The target is the plasmid stabilization system protein ParE from Roseobacteraceae; the sequence shown may be one domain of it. ParE proteins are typically the toxin half of a toxin-antitoxin pair.

Target sequence: MRVVYLRSAAADLRWLRSYYGRVFPDGVPKARAAVRRMESLLLDNPFIGTATHRPEVRRLRIARTPFFVLYRPAPERIEILRVIDSRSLDSTIEAD

The binder is an antibody Fv, a heavy and a light variable domain, with residues numbered sequentially along each chain.

Starting design: VH: QVQLQESGPGLVKPSETLSLTCAVSGYSIISGYYWGWIRQPPGKGLEWIGSINGEGITFYNPSLKSRVTISVDTSKNQFSLKLSSVTAADTAVYYCAGFDADTFSFENWGQGTLVTVSS VL: QSVLTQPPSVSAAPGQKVTISCSGSSSNDGDYFVSWYQQLPGTAPKRLIYDDDDRPSGIPDRFSGSKSGTSATLGITGLQTGDEADYYCGTLGSKNLYVFGGGTKLEIK

Structure prediction before any mutation:
Amino acid sequence: MRVVYLRSAAADLRWLRSYYGRVFPDGVPKARAAVRRMESLLLDNPFIGTATHRPEVRRLRIARTPFFVLYRPAPERIEILRVIDSRSLDSTIEAD
Amino acid sequence: QVQLQESGPGLVKPSETLSLTCAVSGYSIISGYYWGWIRQPPGKGLEWIGSINGEGITFYNPSLKSRVTISVDTSKNQFSLKLSSVTAADTAVYYCAGFDADTFSFENWGQGTLVTVSS
Amino acid sequence: QSVLTQPPSVSAAPGQKVTISCSGSSSNDGDYFVSWYQQLPGTAPKRLIYDDDDRPSGIPDRFSGSKSGTSATLGITGLQTGDEADYYCGTLGSKNLYVFGGGTKLEIK
């Protein structure tokens, strides 16, 4: 079981790391730690996130950040579809 | 403003099934939370029994798993606990509570109901 | 399976400060965040702290949390007689299994 970022999420994750580094002291290590904790949580608890209107897609806040992920549990992996800032207009979008 | 209220018999005979219902108001049972049962024997600590989400996905305390069934009734906005083959050790105050996946904690609690297992 | 260990009791006088510890005896990659709950006599538990150190709205700032490694601490300053209660830590372990600590009775002299 592993976490996989789909192409749609890769740019989102880069944006999260850039934002975190710009806004907070020690932001880049903190962002990396928050993302790794989220990944570990999902591997241990694939269904911890809340349901969305799409039955296979779930939403989970990245702890200690304003970001959440849209993700999909699959038999051999956790697929991250998006990484979204909860304060942006995109935060109202559940996985398309 | 989420409110939870436990209901069910306060007295259960040994070897029978303890059955409780939690009514949720002010929040939809299918939105965002896992719904948990926690118990507390008199003078003792809290013990998590299990949780269920609005989709019916359950997780149970391994020490109780063989005797526990938690279910959800979305049309009534309720979830329930059944604990089979009870003994005096199952005498406790039983709480229902809402587990917030954003904070990974039990945010809202019912007032609790005492269930006594006695002949 | 995670185990959370708390001292059985602590005591202090009004106006003083106490700390209550919560230690994991073992953890896997799934032990992430500690929450604290207050249970006043005869009442249901109430959440005091989540995410190790965050306070819900309505919780006074004299309640604080911290965590280092597998050890978490609840701090209470400016103790009041109304703080006499049982305090529990809790965490979400792996496979969505929740664990409470054994509880700590706070006695105010």

The site on the target is rich in positive charge: R36 and R37 on a helix, R58 and R61 on strands, R64 in a loop. Among them lie greasy residues (L41, I48, L60, A63), the acidic D44, and a loop through N45 and F47 that offers its backbone. The starting design meets the arginines with acids: heavy E55 pairs with R58, and light D51, D52 and D53 pair with R61, R37 and R64. Heavy F104 packs against L41, I48 and L60, while light K95 bonds to D44 and N45 through its backbone.

The verdicts below, like the structures, come from computed predictions and not from measured binding.

## Heavy D102L

Heavy D102 sits in CDR-H3, where its backbone hydrogen-bonds to target R61. The substitution trades a small acid for a greasy side chain of similar size. Does D102L make this binder a better binder?

No, a worse one, by prediction. The model no longer places the complex reliably, so L102's contacts can't be read. A likely reason is charge: leucine has no negative charge to offer R61. The starting design remains the running best.

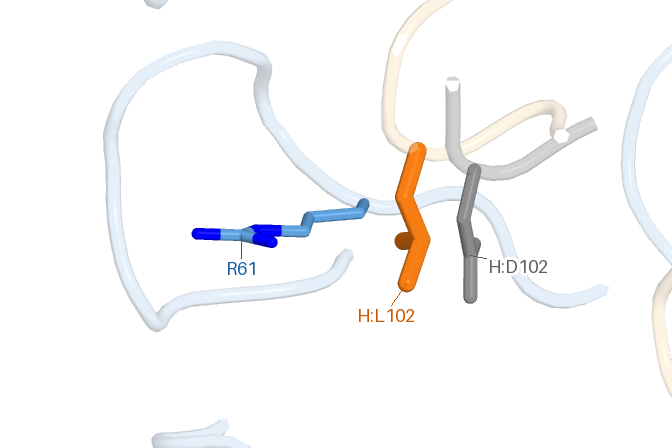
Heavy D102L beside target R61, with the old side chain in gray, the new one in orange and the target in blue. Each close-up shows one of several predicted models, with close polar atoms joined by dashes; the discussion ignores those that don't recur across predictions.

## Heavy D102E with light D29F

The same heavy residue now becomes glutamate, which keeps the acid and adds length. In the same variant, light D29 in CDR-L1, which only grazes target D44, becomes phenylalanine. Would ordering this pair give me a better binder than I have now?

No, an equivalent binder is predicted. Heavy E102 rests against R61 but loses the backbone bond, and light F29 finds no lasting contact. Elsewhere, light D51 pairs with R64 and light L92 packs on N45, while light Y32 loses its packing on L41 and light K95 its bond to N45. Keeping an acid beside R61 may help hold the level, though the two substitutions can't be separated. The running best is unchanged.

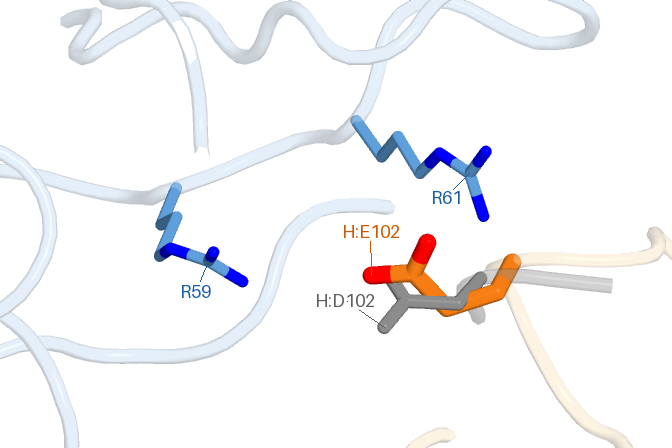
Heavy D102E, from the paired variant, with target R59 and R61.

## Light D51S

Light D51 in CDR-L2 makes a salt bridge with target R61, and its backbone bonds to R64. Serine is smaller and uncharged. Does D51S strengthen the binding of the binder to the target?

No, binding is predicted to get weaker. The variant has no dependable modelled pose, so nothing can be said of S51's own contacts. The probable cost is the salt bridge, which serine cannot form. The running best stays the starting design.

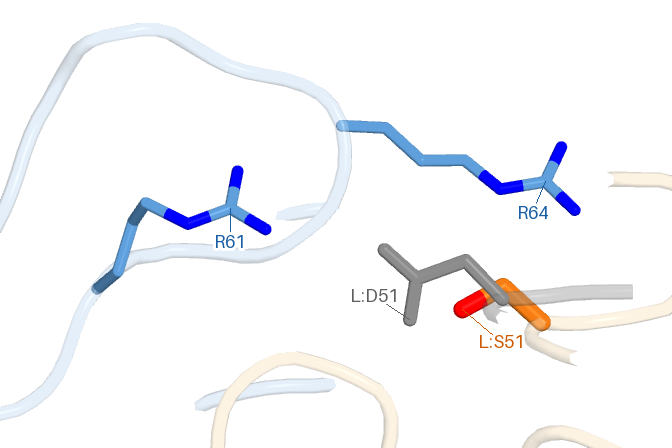
Light D51S with target R61 and R64.

## Heavy G32T with heavy T103R

Heavy G32 in CDR-H1 just brushes target T50, and heavy T103 in CDR-H3 just brushes R61. One substitution adds a side chain where there was none; the other adds a long, positive one. Do they make this binder a better binder?

No, the pair is predicted to make a worse one. The pose is too uncertain to show what either new residue touches. An arginine near R61 brings like charge together, which may hurt, but T32 could share the blame. Neither is carried forward.

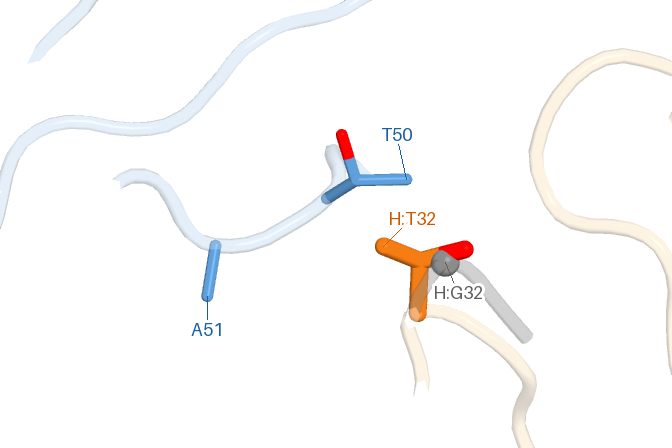
Heavy G32T, from the paired variant, with target T50 and A51.

## Heavy I57E with heavy T103W

Heavy I57 in CDR-H2 has no steady contact with the target, and T103 again has only its light touch on R61. The substitutions put an acid at 57 and a large aromatic at 103. Would ordering this pair give me a better binder than I have now?

No, a worse binder, the model predicts. It offers no reliable view of E57 or W103 against the target. Glutamate swaps a greasy side chain for a charged one and tryptophan is far bulkier than threonine, so either might be at fault. The running best holds.

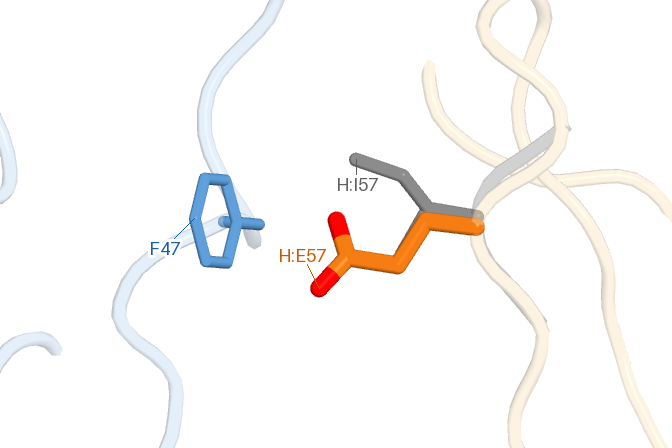
Heavy I57E, from the paired variant, laid onto the earlier design's pose near target F47.

## Light N96K

Light N96 in CDR-L3 packs on target N45 and bonds to it through its backbone. Lysine is longer and carries a positive charge. Does N96K strengthen the binding of the binder to the target?

No, the prediction is weaker binding. K96's contacts can't be trusted in the model. The charge is a reasonable suspect, since a charged chain is costlier to pack against a neighbor than a neutral one. The running best still has N96.

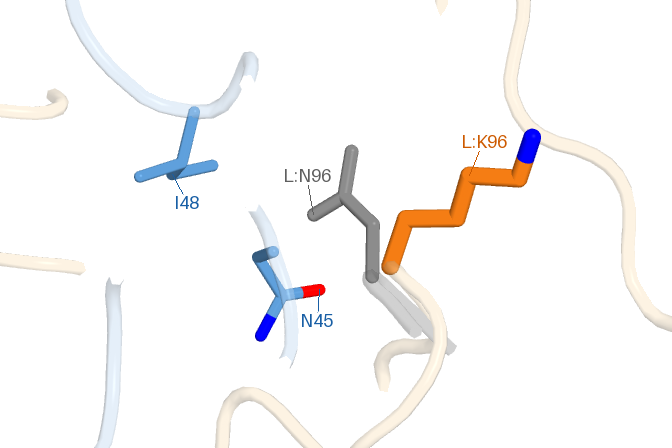
Light N96K with target N45 and I48.

## Light Y32F

Light Y32 in CDR-L1 is busy. Its side chain hydrogen-bonds to the backbone of target S40 and L41 and packs on both, and its own backbone bonds to R37. Phenylalanine keeps the ring but drops the hydroxyl. Does Y32F make this binder a better binder?

No, it is predicted to be a worse one. With no settled pose, F32's contacts stay unknown. The ring alone is apparently not enough: without the hydroxyl, the side chain can't make those hydrogen bonds. The tyrosine stays.

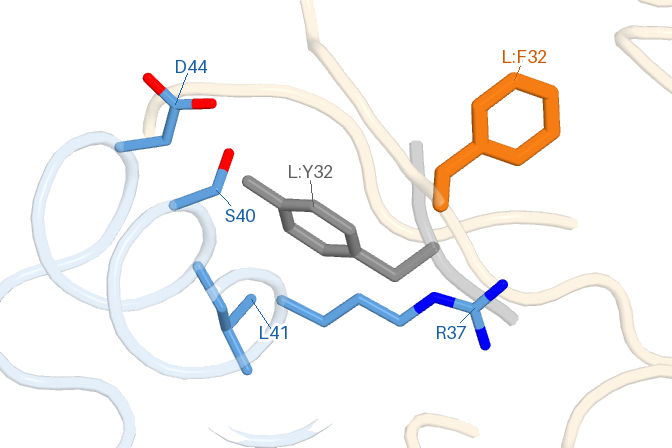
Light Y32F with target R37, S40, L41 and D44.

## Heavy I57V

Position 57 returns, this time alone and with a mild substitution: valine is only slightly smaller than isoleucine and just as greasy. The old residue has no steady target contact. Would ordering I57V give me a better binder than I have now?

No, a worse binder is predicted. The modelled pose is again unreliable, and the contacts do not explain why so small a change should matter. The running best keeps I57.

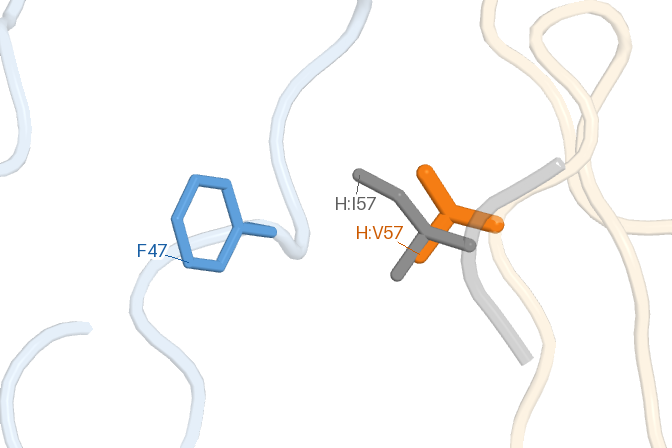
Heavy I57V near target F47.

## Heavy Y34G

Heavy Y34 in CDR-H1 uses its side chain to hydrogen-bond to the backbone of target F47. Glycine removes that side chain entirely. Does Y34G strengthen the binding of the binder to the target?

No, binding is expected to weaken. The model finds no firm placement for the variant. The simplest inference is that glycine leaves nothing to make the bond or fill the space. The starting design is still the running best.

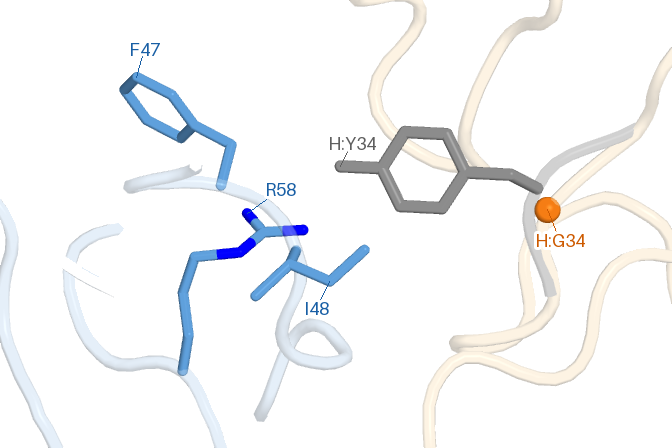
Heavy Y34G, laid onto the earlier design's pose, with target F47, I48 and R58.

## Heavy Y34W with heavy A101T

Y34 now becomes tryptophan, a larger aromatic that can still hydrogen-bond. Alongside it, heavy A101 in CDR-H3, which lightly touches target I48, T50 and L60, becomes threonine. Do these substitutions make this binder a better binder?

Yes, they are predicted to. W34 hydrogen-bonds to the backbone of I48 instead of F47, and T101 packs on I48. Heavy E55 also gains packing on A51, and light D51 a salt bridge with R64. The added bulk of both residues plausibly fills the surface around I48 better, but nothing here separates their shares. Both are carried forward in the new running best.

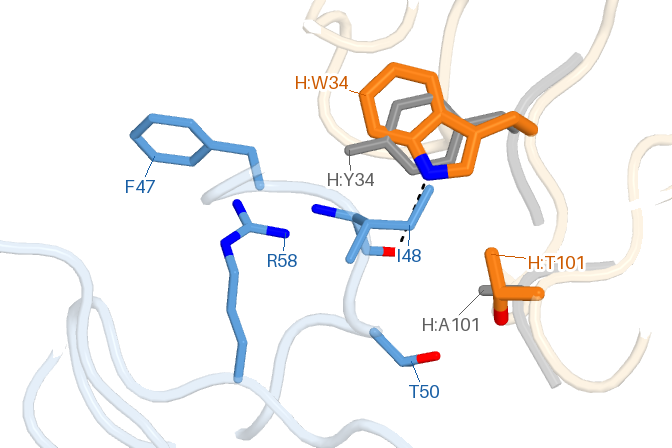
Heavy Y34W and A101T with target F47, I48, T50 and R58.

## Light N96T

In the running best, light N96 holds target N45 through its backbone. Threonine is small, polar and uncharged. Would ordering N96T give me a better binder than I have now?

No, an equivalent binder, by prediction. T96 keeps the backbone bond and adds a side-chain hydrogen bond to N45, and light D52 gains a salt bridge with R64. A neutral polar residue seems to be tolerated here, but the extra bonds bring no predicted gain. N96 stays.

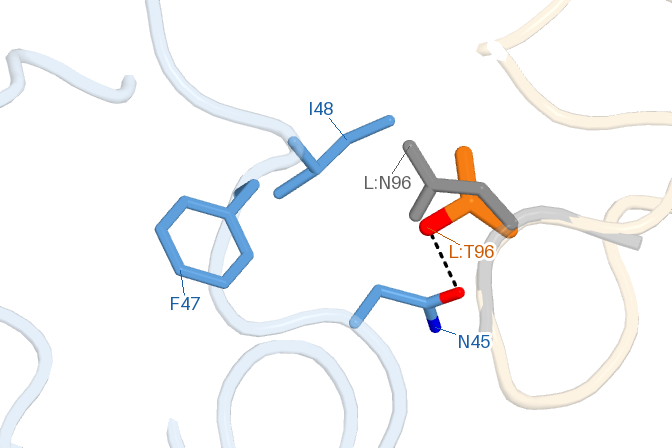
Light N96T with target N45, F47 and I48.

## Light Y32L with light G93Y

Light Y32 now hydrogen-bonds to target D44 and packs on it, and light G93 in CDR-L3 bonds to N45 through its backbone. Leucine removes the aromatic ring and hydroxyl at 32, while tyrosine adds both at 93. Does this pair strengthen the binding of the binder to the target?

No, the predicted binding gets weaker. L32 keeps only a backbone bond to R37, Y93 merely grazes N45, and light D31 picks up packing on R37. Leucine can't replace the tyrosine's hydrogen bond to D44, which may be part of the loss; the loosened contact at 93 may be another. The running best is unchanged.

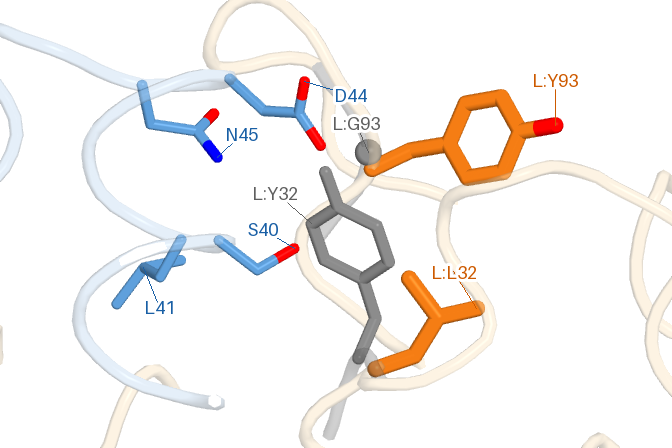
Light Y32L and G93Y with target S40, L41, D44 and N45.

## Light G93R

Here position 93 changes alone, from glycine to a long, positive arginine. The old residue's contact is its backbone bond to target N45. Does G93R make this binder a better binder?

No, it's predicted to be no different. R93 keeps the same backbone bond, and its side chain adds no contact. Because the backbone does the work, the side chain may matter little, at least in this case. G93 remains in the running best.

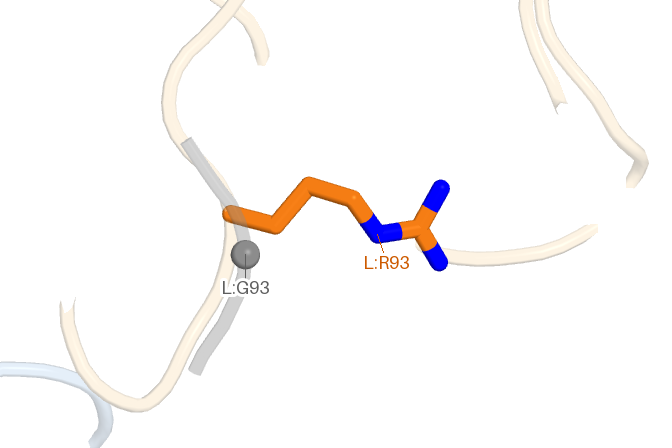
Light G93R, with no target residue close enough to be drawn.

## Heavy E55D

Heavy E55 in CDR-H2 forms a salt bridge with target R58 and packs on A51. Aspartate has the same charge on a shorter side chain. Would ordering E55D give me a better binder than I have now?

No, a worse binder is predicted. D55 keeps the salt bridge but loses the packing on A51, although heavy I57 gains a contact with F47. Length is the likely issue, as the charge is unchanged. E55 stays.

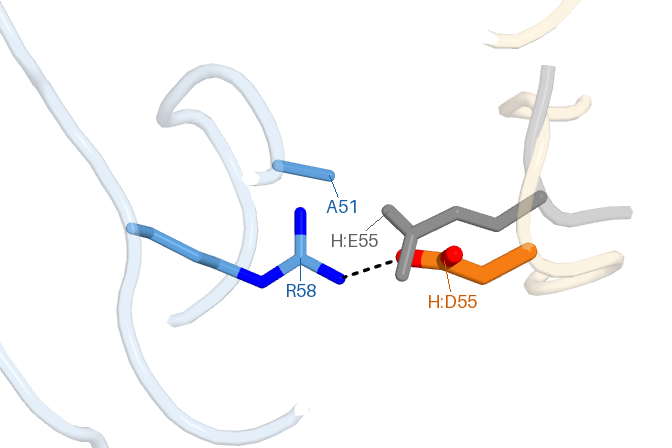
Heavy E55D with target A51 and R58.

## Heavy F104V

Heavy F104 in CDR-H3 packs on target L41 and L60. Valine is still greasy but much smaller. Does F104V strengthen the binding of the binder to the target?

Yes, it is predicted to strengthen binding. Yet V104 only skims L41, and light Y32 trades its bond and packing at D44 for a backbone bond to R37. The contact list doesn't explain the gain; relief from crowding is possible, but only a guess. V104 joins W34 and T101 in the running best.

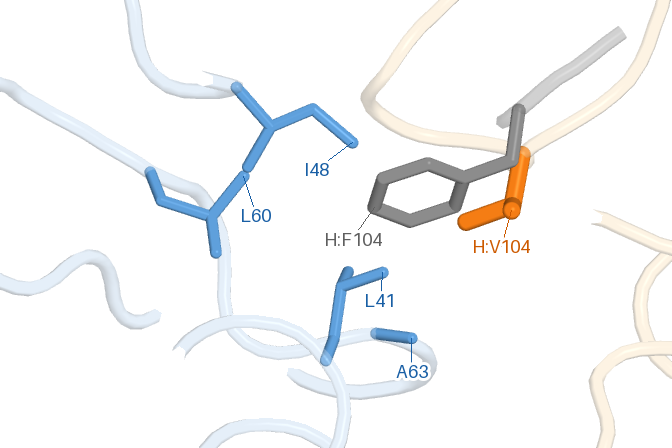
Heavy F104V with target L41, I48, L60 and A63.

## Light N96M

Light N96 still holds target N45 by its backbone. Methionine is longer, flexible and greasy. Does N96M make this binder a better binder?

Yes, a better one, by prediction. M96 keeps the backbone bond and packs on both N45 and I48. Heavy D102 gains a salt bridge with R61, heavy V104 packs on L41 and light D31 on R36, while light L92 loses its packing on N45. An uncharged, greasy side chain probably suits the surface by I48. This variant becomes the running best.

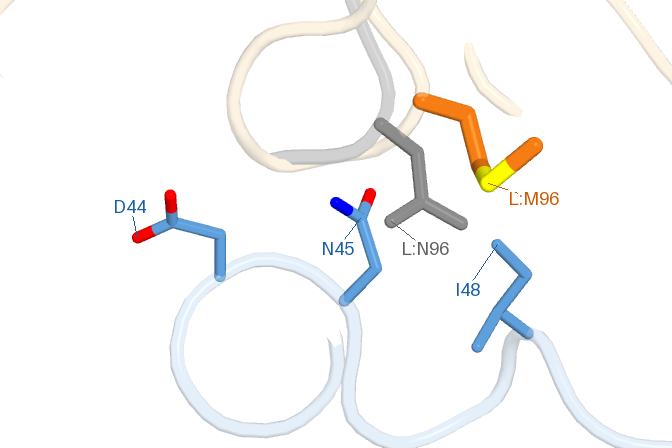
Light N96M with target D44, N45 and I48.

## The final design

The overall best carries four substitutions: heavy Y34W, A101T and F104V, and light N96M. It is predicted to be far better than the starting design, with a confidently modelled interface.

Final design: VH: QVQLQESGPGLVKPSETLSLTCAVSGYSIISGYWWGWIRQPPGKGLEWIGSINGEGITFYNPSLKSRVTISVDTSKNQFSLKLSSVTAADTAVYYCAGFDTDTVSFENWGQGTLVTVSS VL: QSVLTQPPSVSAAPGQKVTISCSGSSSNDGDYFVSWYQQLPGTAPKRLIYDDDDRPSGIPDRFSGSKSGTSATLGITGLQTGDEADYYCGTLGSKMLYVFGGGTKLEIK

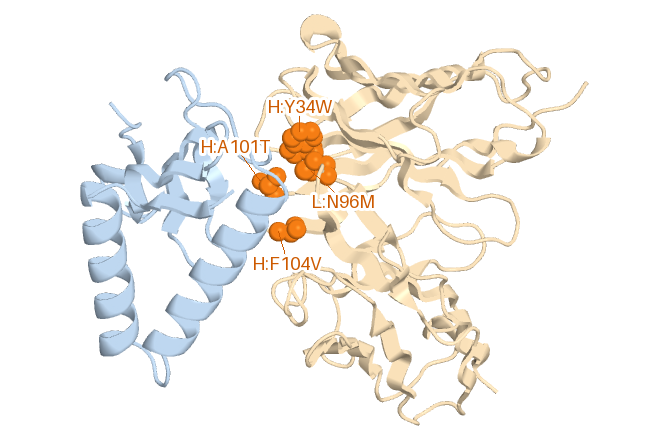
The whole final complex, with the target in pale blue, the binder in pale orange and the side chains that differ from the start as orange spheres.

## What this target wants from a binder

The predictions favor acids facing the arginines. Light D51 does poorly as serine. Heavy 102 does poorly as leucine but holds level as glutamate, albeit with a second change present. Heavy 55 favors glutamate over the shorter aspartate, so reach counts as well as charge. Light D52 and D53 also pair with arginines, but no variant tests them.

Around I48, the predictions favor filling the surface with neutral side chains. Heavy 34 wants a large aromatic that can hydrogen-bond: glycine fails, and tryptophan succeeds together with threonine at 101, whose own share is unknown. Light 96 favors methionine, accepts threonine and rejects lysine. More bulk is not always better, though, since heavy 104 prefers valine to phenylalanine.

Light Y32 is best left alone: phenylalanine fails by itself, and leucine fails alongside a change at 93. Light 93 tolerates arginine, apparently because its backbone makes the contact. Heavy I57 is also best kept, as even valine is predicted to cost binding, for reasons the contacts don't show. Both variants that change heavy T103 do worse, but each carries a second substitution, so caution there is only provisional.

What to avoid, then, is losing an acid that faces an arginine, placing a positive charge at light 96, or stripping the side chain from heavy 34.